Client: The target is the YdhG-like domain-containing protein from the Terrabacteria group: MATKSKNDSAAVEAYLATLPQNEQDALESLRRLIKETVPQVEERISYGTTVMFSLGHDLVGFVSQKKHLSFFTASPKLAAAMKDEITKTHKVSGATIHFTPDNPLPTPLVEKIIKARLSENKASRRLNNGLEA

The starting minibinder is: SPHYFSREDLEKMAMLKEQAIDLIEDIADSDDEEENEELIKRLEIILPAFFSYVKKLVDYLKYIAEEANN

Backbone model:
Amino acid sequence: MATKSKNDSAAVEAYLATLPQNEQDALESLRRLIKETVPQVEERISYGTTVMFSLGHDLVGFVSQKKHLSFFTASPKLAAAMKDEITKTHKVSGATIHFTPDNPLPTPLVEKIIKARLSENKASRRLNNGLEA
Amino acid sequence: SPHYFSREDLEKMAMLKEQAIDLIEDIADSDDEEENEELIKRLEIILPAFFSYVKKLVDYLKYIAEEANN
């Protein structure tokens, strides 16, 4: 069941298994943190290699790049609001935070981003429902 | 309305743009042909996805421009 929006942990596991061991370990740690923070989160592969996490709407994601790993906040507004905090330890490019196995994202930062994304998605859903009514 | 462009559409378009830029920069910085072939394969997926959102956005802008004139 390789689908666009449905949970597909097997596909995520298969993707991670293709990576060098250090990247695999780092991304598995990040994956576990995301799933612990949002126990009902769904995970899938999008666009060939992008791991996306969603709960009704996309929340965050990650991918291995050539020179780094990327964590997607999915929200340029959120990334801009948190830029000073993020840039203390990591590079941000738009809505994307670059990290490496040797410089992982701090647990509190990831949790804060996920919780902010959940809040943004709730606010967006209320606005859309009001427009539909 | 049959035409709209949501906040989620903007978020996906931005993410795809940022991935495409990273891939292009990695290709520009690398002389390794095998690595570049792999990066190009990823770009061949990312770019059409990005442009599909651009097209959706353009269609939406045309729609609201036509509504404003009618």
């Amino acid at each position: 069941m390789a689908t666009k929006s449905k949970n597909d942990s097997a596909a995520v596991e298969a993707y991670l298994a293709t990576l060098p061991q250090n990247e695999q370990d780092a991304l598995e740690s990040l994956r576990r943190l995301i799933k612990e923070t949002v126990p009902q989160v769904e995970e899938r592969i999008s666009y060939g290699t992008t791991v996306m996490f969603s709960l009704g709407h996309d929340l965050v994601g990650f991918v291995s790049q050539k020179k780094h790993l990327s964590f997607f906040t999915a929200s340029p507004k959120l990334a801009a609001a948190m830029k000073d905090e993020i840039t203390k330890t990591h590079k941000v490019s738009g809505a994307t935070i670059h990290f490496t196995p040797d410089n992982p994202l701090p647990t509190p930062l990831v949790e804060k981003i996920i919780k902010a994304r959940l809040s943004e998605n709730k606010a967006s859903r209320r606005l859309n429902n009001g427009l539909e009514a | 309305s049959p035409h709209y462009f949501s906040r989620e559409d903007l978020e996906k378009m931005a993410m795809l743009k940022e991935q495409a830029i990273d891939l292009i920069e990695d290709i520009a910085d690398s002389d390794d042909e095998e690595e570049n072939e792999e990066l190009i394969k990823r770009l061949e997926i990312i770019l059409p996805a990005f442009f599909s959102y651009v097209k959706k956005l353009v269609d939406y802008l045309k729609y609201i421009a036509e509504e404003a004139n009618n």

Consultant: All structures and binding outcomes here are computed predictions, not measurements.

Client: What does the first trial, E11D, E18D and D22P in binder helix 1, do?

Consultant: E11 contacts target A74 and R117, E18 hydrogen-bonds to target A95 and T96, and D22 grazes target Q65. The trio is predicted to impair binding severely. D18 keeps those bonds, but D11 loses the R117 salt bridge. P22 rests on Q65, though proline may distort the helix.

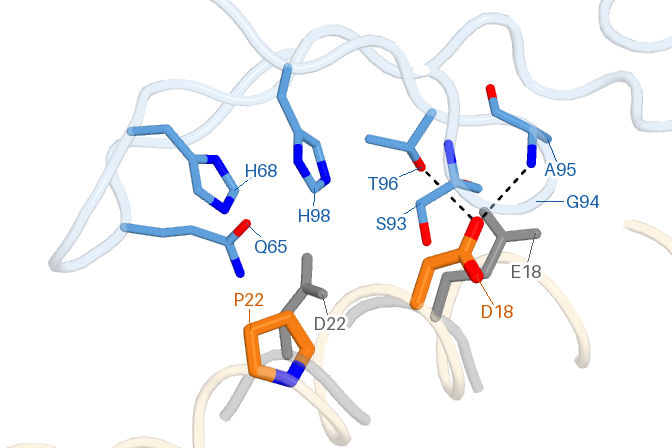
E18D and D22P near target Q65, A95 and T96, with old side chains gray, new ones orange and target residues blue. Throughout, dashed lines are the polar contacts of just the one model drawn; the text goes by what most predictions agree on, which may be fewer bonds.

Client: What about E11Y and E18Y?

Consultant: They replace the same two glutamates, and predicted binding hardly changes. The binder shifts, setting Y11 against target H57 and Y18 against A74, P76, G94 and A95. Aromatic packing may offset the lost polar bonds.

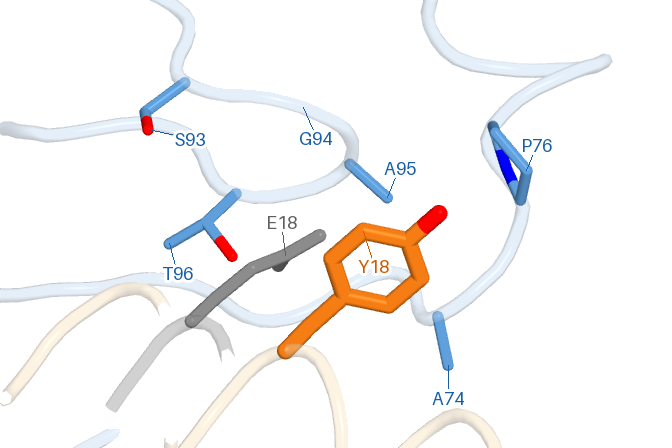
E18Y with target A74, P76, G94 and A95.

Client: And D22N, L23F and, in helix 2, Y53D?

Consultant: D22 and L23 brush target Q65, and Y53 brushes target Y47. These mutations are predicted to diminish binding sharply. The binder moves, N22 hydrogen-bonds to target Q65, S70 and H98, and F23 meets V63, while D53 has no steady partner. The added contacts don't explain the loss.

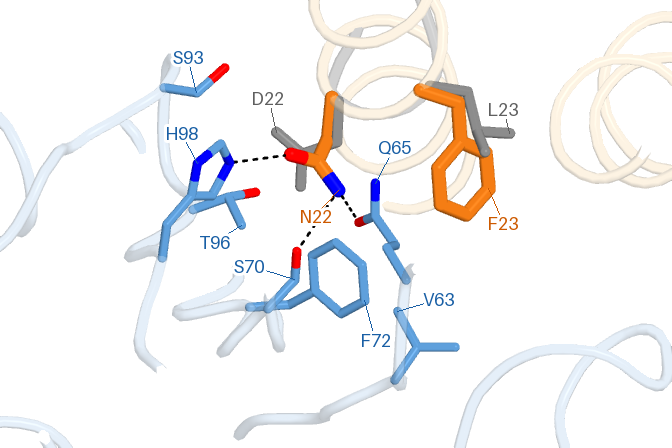
D22N and L23F near target V63, Q65, S70 and H98, with the old binder laid onto the new pose.

Client: How do L16I and A49I fare?

Consultant: L16 and A49, one on each helix, lie against target Y47. The pair is predicted to impair binding. Both isoleucines still touch the ring, but binder contacts with target T96, K66 and K67 are lost, so branching here may disturb the wider fit.

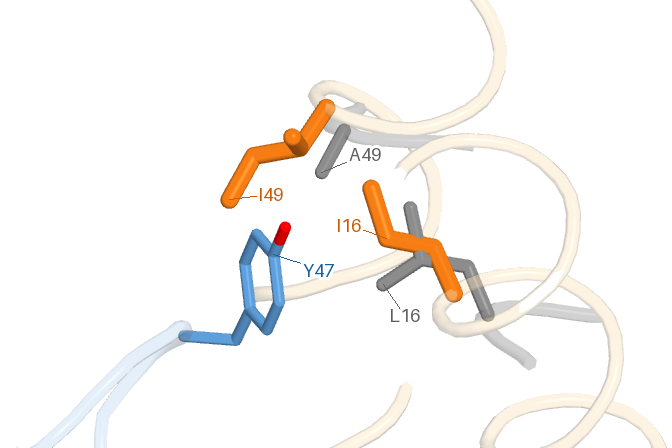
L16I and A49I around target Y47.

Client: What happens with D22E and I45R?

Consultant: D22 lightly touches target H68 and its neighbors, while I45, in helix 2, leans on target Y47. Binding is predicted to stay about level. E22 hydrogen-bonds to H68 and R45 still covers Y47, but bonds to target H57 and Q65 disappear, perhaps canceling any gain.

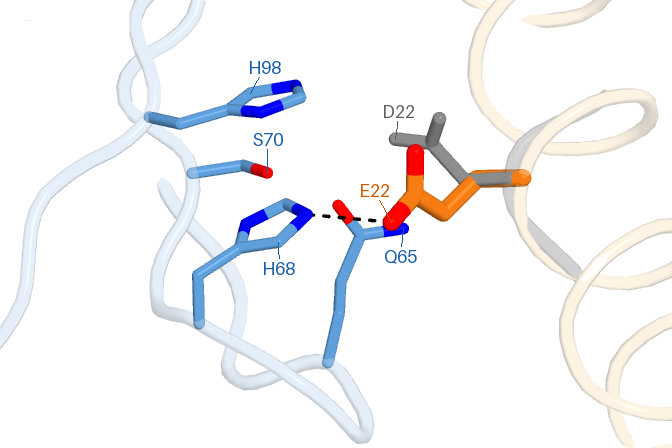
D22E with target Q65, H68, S70 and H98.

Client: And E11Q with D29E?

Consultant: Binder E11 and D29 form salt bridges with target R117 and K67, respectively. This combination is predicted to diminish binding. E29 keeps its bridge, while neutral Q11 retains only packing on target A74. Losing the charge without shedding bulk may be the cost.

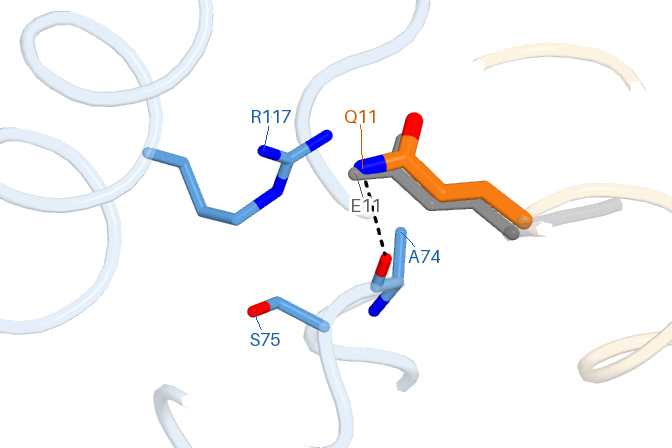
E11Q with target A74, S75 and R117.

Client: What do E8N and Q19Y do?

Consultant: In helix 1, E8 hydrogen-bonds to target H57, and Q19 bonds to target T50 beside F72. Together the mutations are predicted to impair binding. N8 merely rests on H57. Y19 reaches target T49 and V63, but binder E18 loses its bonds to A95 and T96, which may outweigh that.

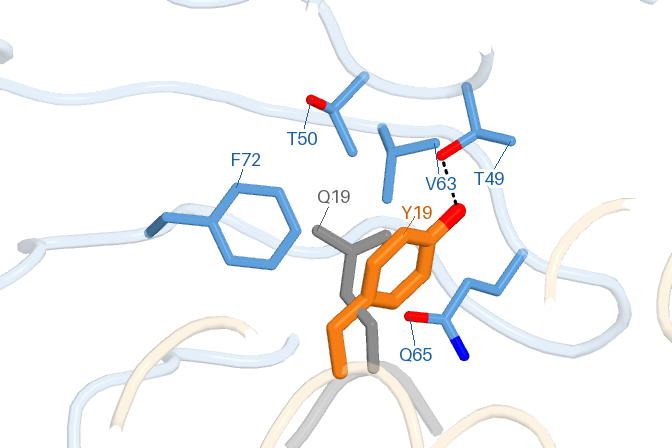
Q19Y with target T49, T50, V63, Q65 and F72.

Client: How about E11D with M15W?

Consultant: E11 pairs with target R117, and M15 nestles among target Y47, M52 and F72. The change is predicted to diminish binding greatly. D11 touches target P76 instead, and W15 takes over T50 and F72 from binder Q19, suggesting that tryptophan crowds this patch.

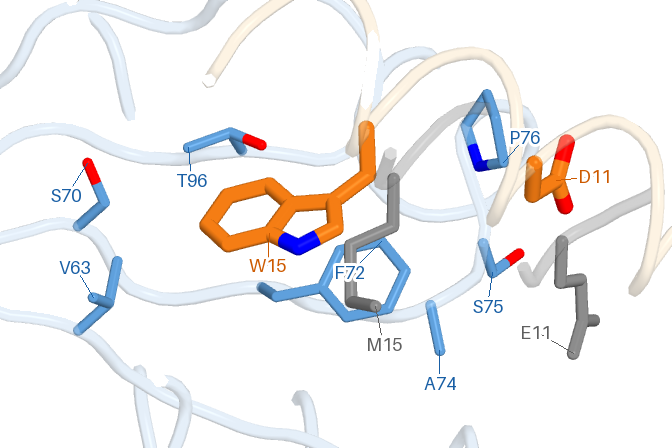
M15W and E11D near target F72, A74 and P76.

Client: And A14V with E18D?

Consultant: A14, in helix 1, just reaches target P76, and E18 bonds to target A95 and T96. This pair is predicted to improve binding and becomes the parent sequence. V14 adds hydrophobic packing on P76, and the shorter D18 accepts hydrogen bonds from both backbones and the T96 hydroxyl. Either could contribute, and the first trial's loss now looks more attributable to E11D or D22P.

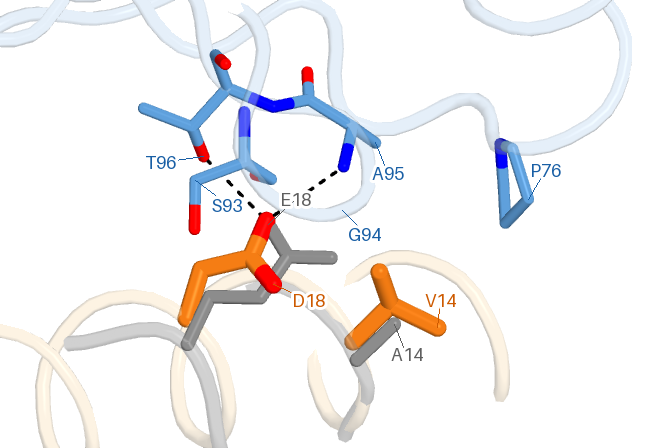
E18D and A14V with target P76, A95 and T96.

Client: What comes of L16F, D18Q and Y53L?

Consultant: L16 sits on target Y47, Y53 skims it, and D18 grips target A95 and T96. The set is predicted to impair binding heavily. F16 stays on Y47, but binder M15 and I46 leave it, as does L53. Q18 loses the hydrogen bonds. Both sites probably suffer.

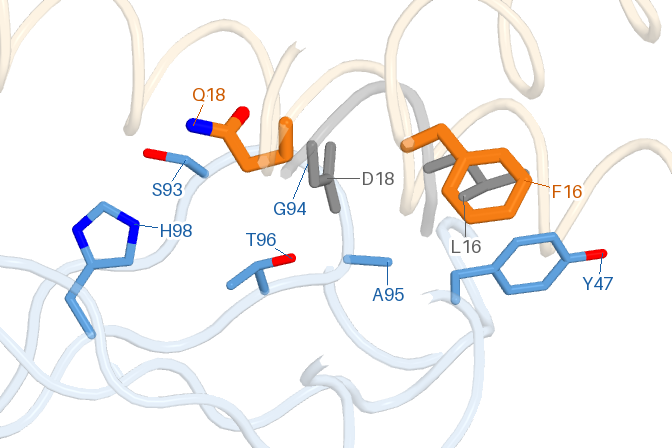
D18Q and L16F with target Y47, S93 and T96.

Client: And D18K with D22Y?

Consultant: D18 holds target A95 and T96, while D22 hydrogen-bonds to target H98. Replacing both is predicted to diminish binding drastically. No reliable pose emerges, so the new contacts are unknown. Lysine cannot accept hydrogen bonds as aspartate does, which may contribute.

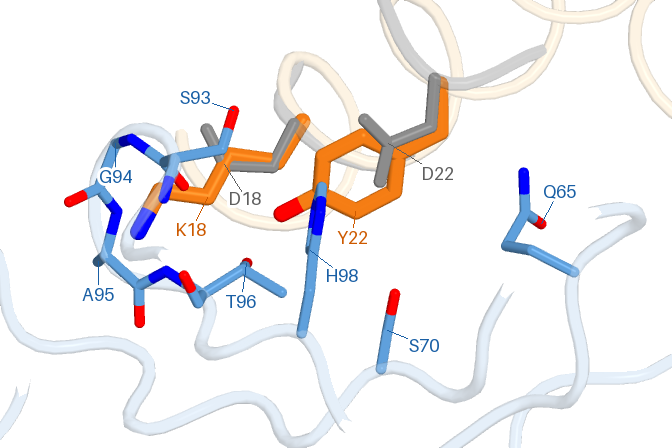
D22Y and D18K near target Q65, T96 and H98, with the variant laid onto the earlier design's pose.

Client: What about R7D, K12R and M15V in helix 1?

Consultant: R7 pairs with target E120 but lies near the like-charged R117. K12 grazes target D58, and M15 contacts target Y47, M52 and F72. The three are predicted to boost binding and join the parent sequence. D7 hydrogen-bonds to target S124, R12 forms a salt bridge with D58 despite nearby R44, and V15 fits against F72 and A74. Better charge matching and compact packing may both help.

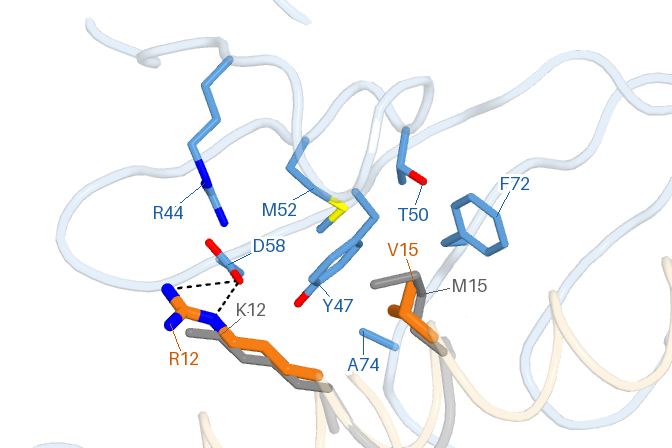
M15V and K12R with target R44, D58, F72 and A74.

Client: How do K17R, S30D and N69Q do?

Consultant: K17 brushes target G94, loop residue S30 hydrogen-bonds to target K66, and N69, in helix 2, has no steady partner. Predicted binding is essentially unchanged. R17 and D30 only skim the target and Q69 stays clear, so these positions seem peripheral.

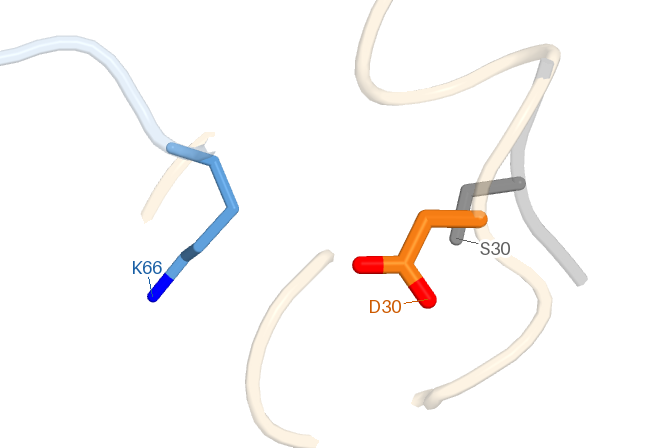
S30D beside target K66.

Client: And K17R with Q19Y?

Consultant: K17 is still near target G94, and Q19 contacts target T50 and F72. The pair is predicted to leave binding much the same. Y19 again bonds to target T49 and covers V63, while binder R42 loses its bond to Q65. D18 keeps its bonds, which may explain why tyrosine is tolerated here.

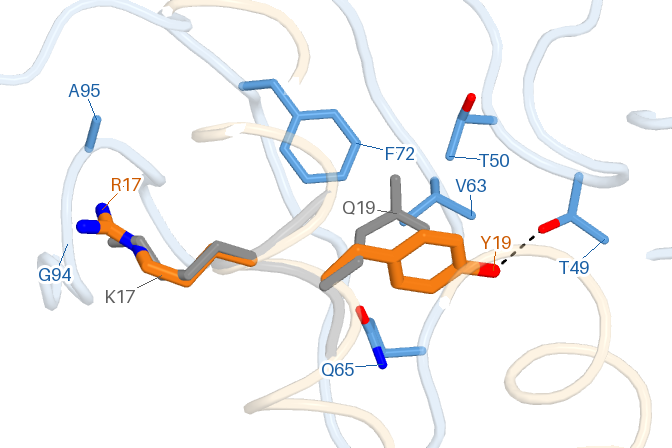
Q19Y and K17R with target T49, T50, F72 and G94.

Client: What do E11G and D26S do?

Consultant: E11 contacts target A74 and R117, and D26, further along helix 1, lies against target K66. These mutations are predicted to improve binding, giving a new parent sequence. G11 gives up the salt bridge and S26 stays on K66. Binder L10 now meets target P76 and Q19 meets V63, so smaller side chains may let the helix settle closer.

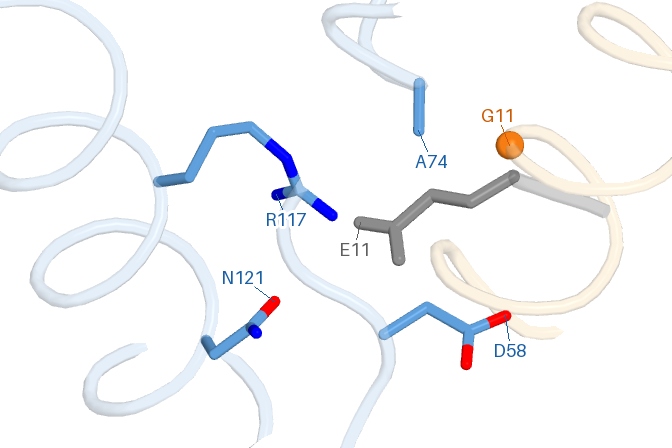
E11G with target D58, A74, R117 and N121.

Client: And Q19M with R42A?

Consultant: Q19 hydrogen-bonds to target T50, and R42, in helix 2, bonds to target Q65 and the S64 backbone. The pair is predicted to diminish binding. M19 keeps only packing on T50 and F72, and A42 loses contact. The missing hydrogen bonds are the likely cause.

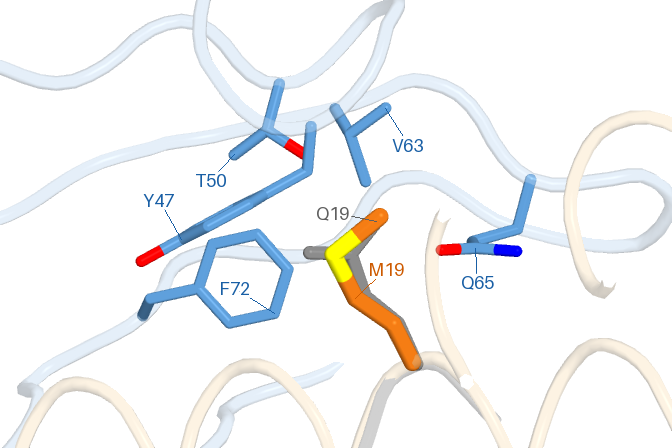
Q19M with target T50, V63 and F72.

Client: Which design is best overall?

Consultant: The one carrying R7D, E11G, K12R, A14V, M15V, E18D and D26S, predicted to bind far better than the start: SPHYFSDEDLGRMVVLKDQAIDLIESIADSDDEEENEELIKRLEIILPAFFSYVKKLVDYLKYIAEEANN

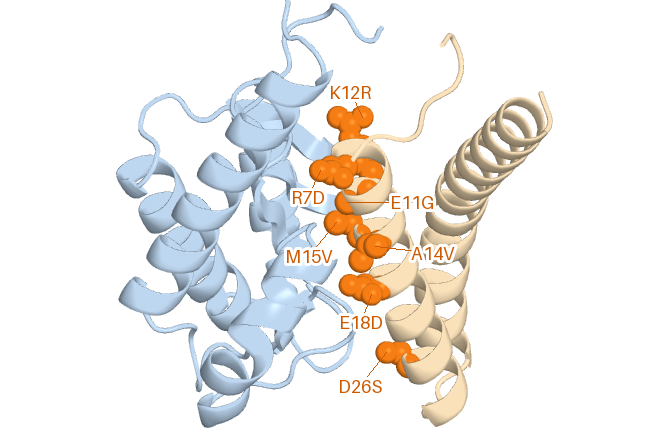
The final complex, with the target pale blue, the binder pale orange and side chains that differ from the start as orange spheres.

Client: So what does this target want?

Consultant: The predictions favor modest hydrophobic side chains, with binder L10 and V14 on target P76, V15 on F72 and A74, and L16, I45, I46 and A49 around Y47. They also favor polar partners, with binder D18 at target A95 and T96, Q19 at T50, R42 at S64 and Q65, D7 at S124, E8 at H57, R12 at D58 and E35 at K66. Small residues suit binder positions 11 and 26.

They disfavor combinations containing tryptophan at 15, proline at 22, glutamine or lysine at 18, or extra bulk around target Y47. Because mutations came in groups, each single preference remains an inference.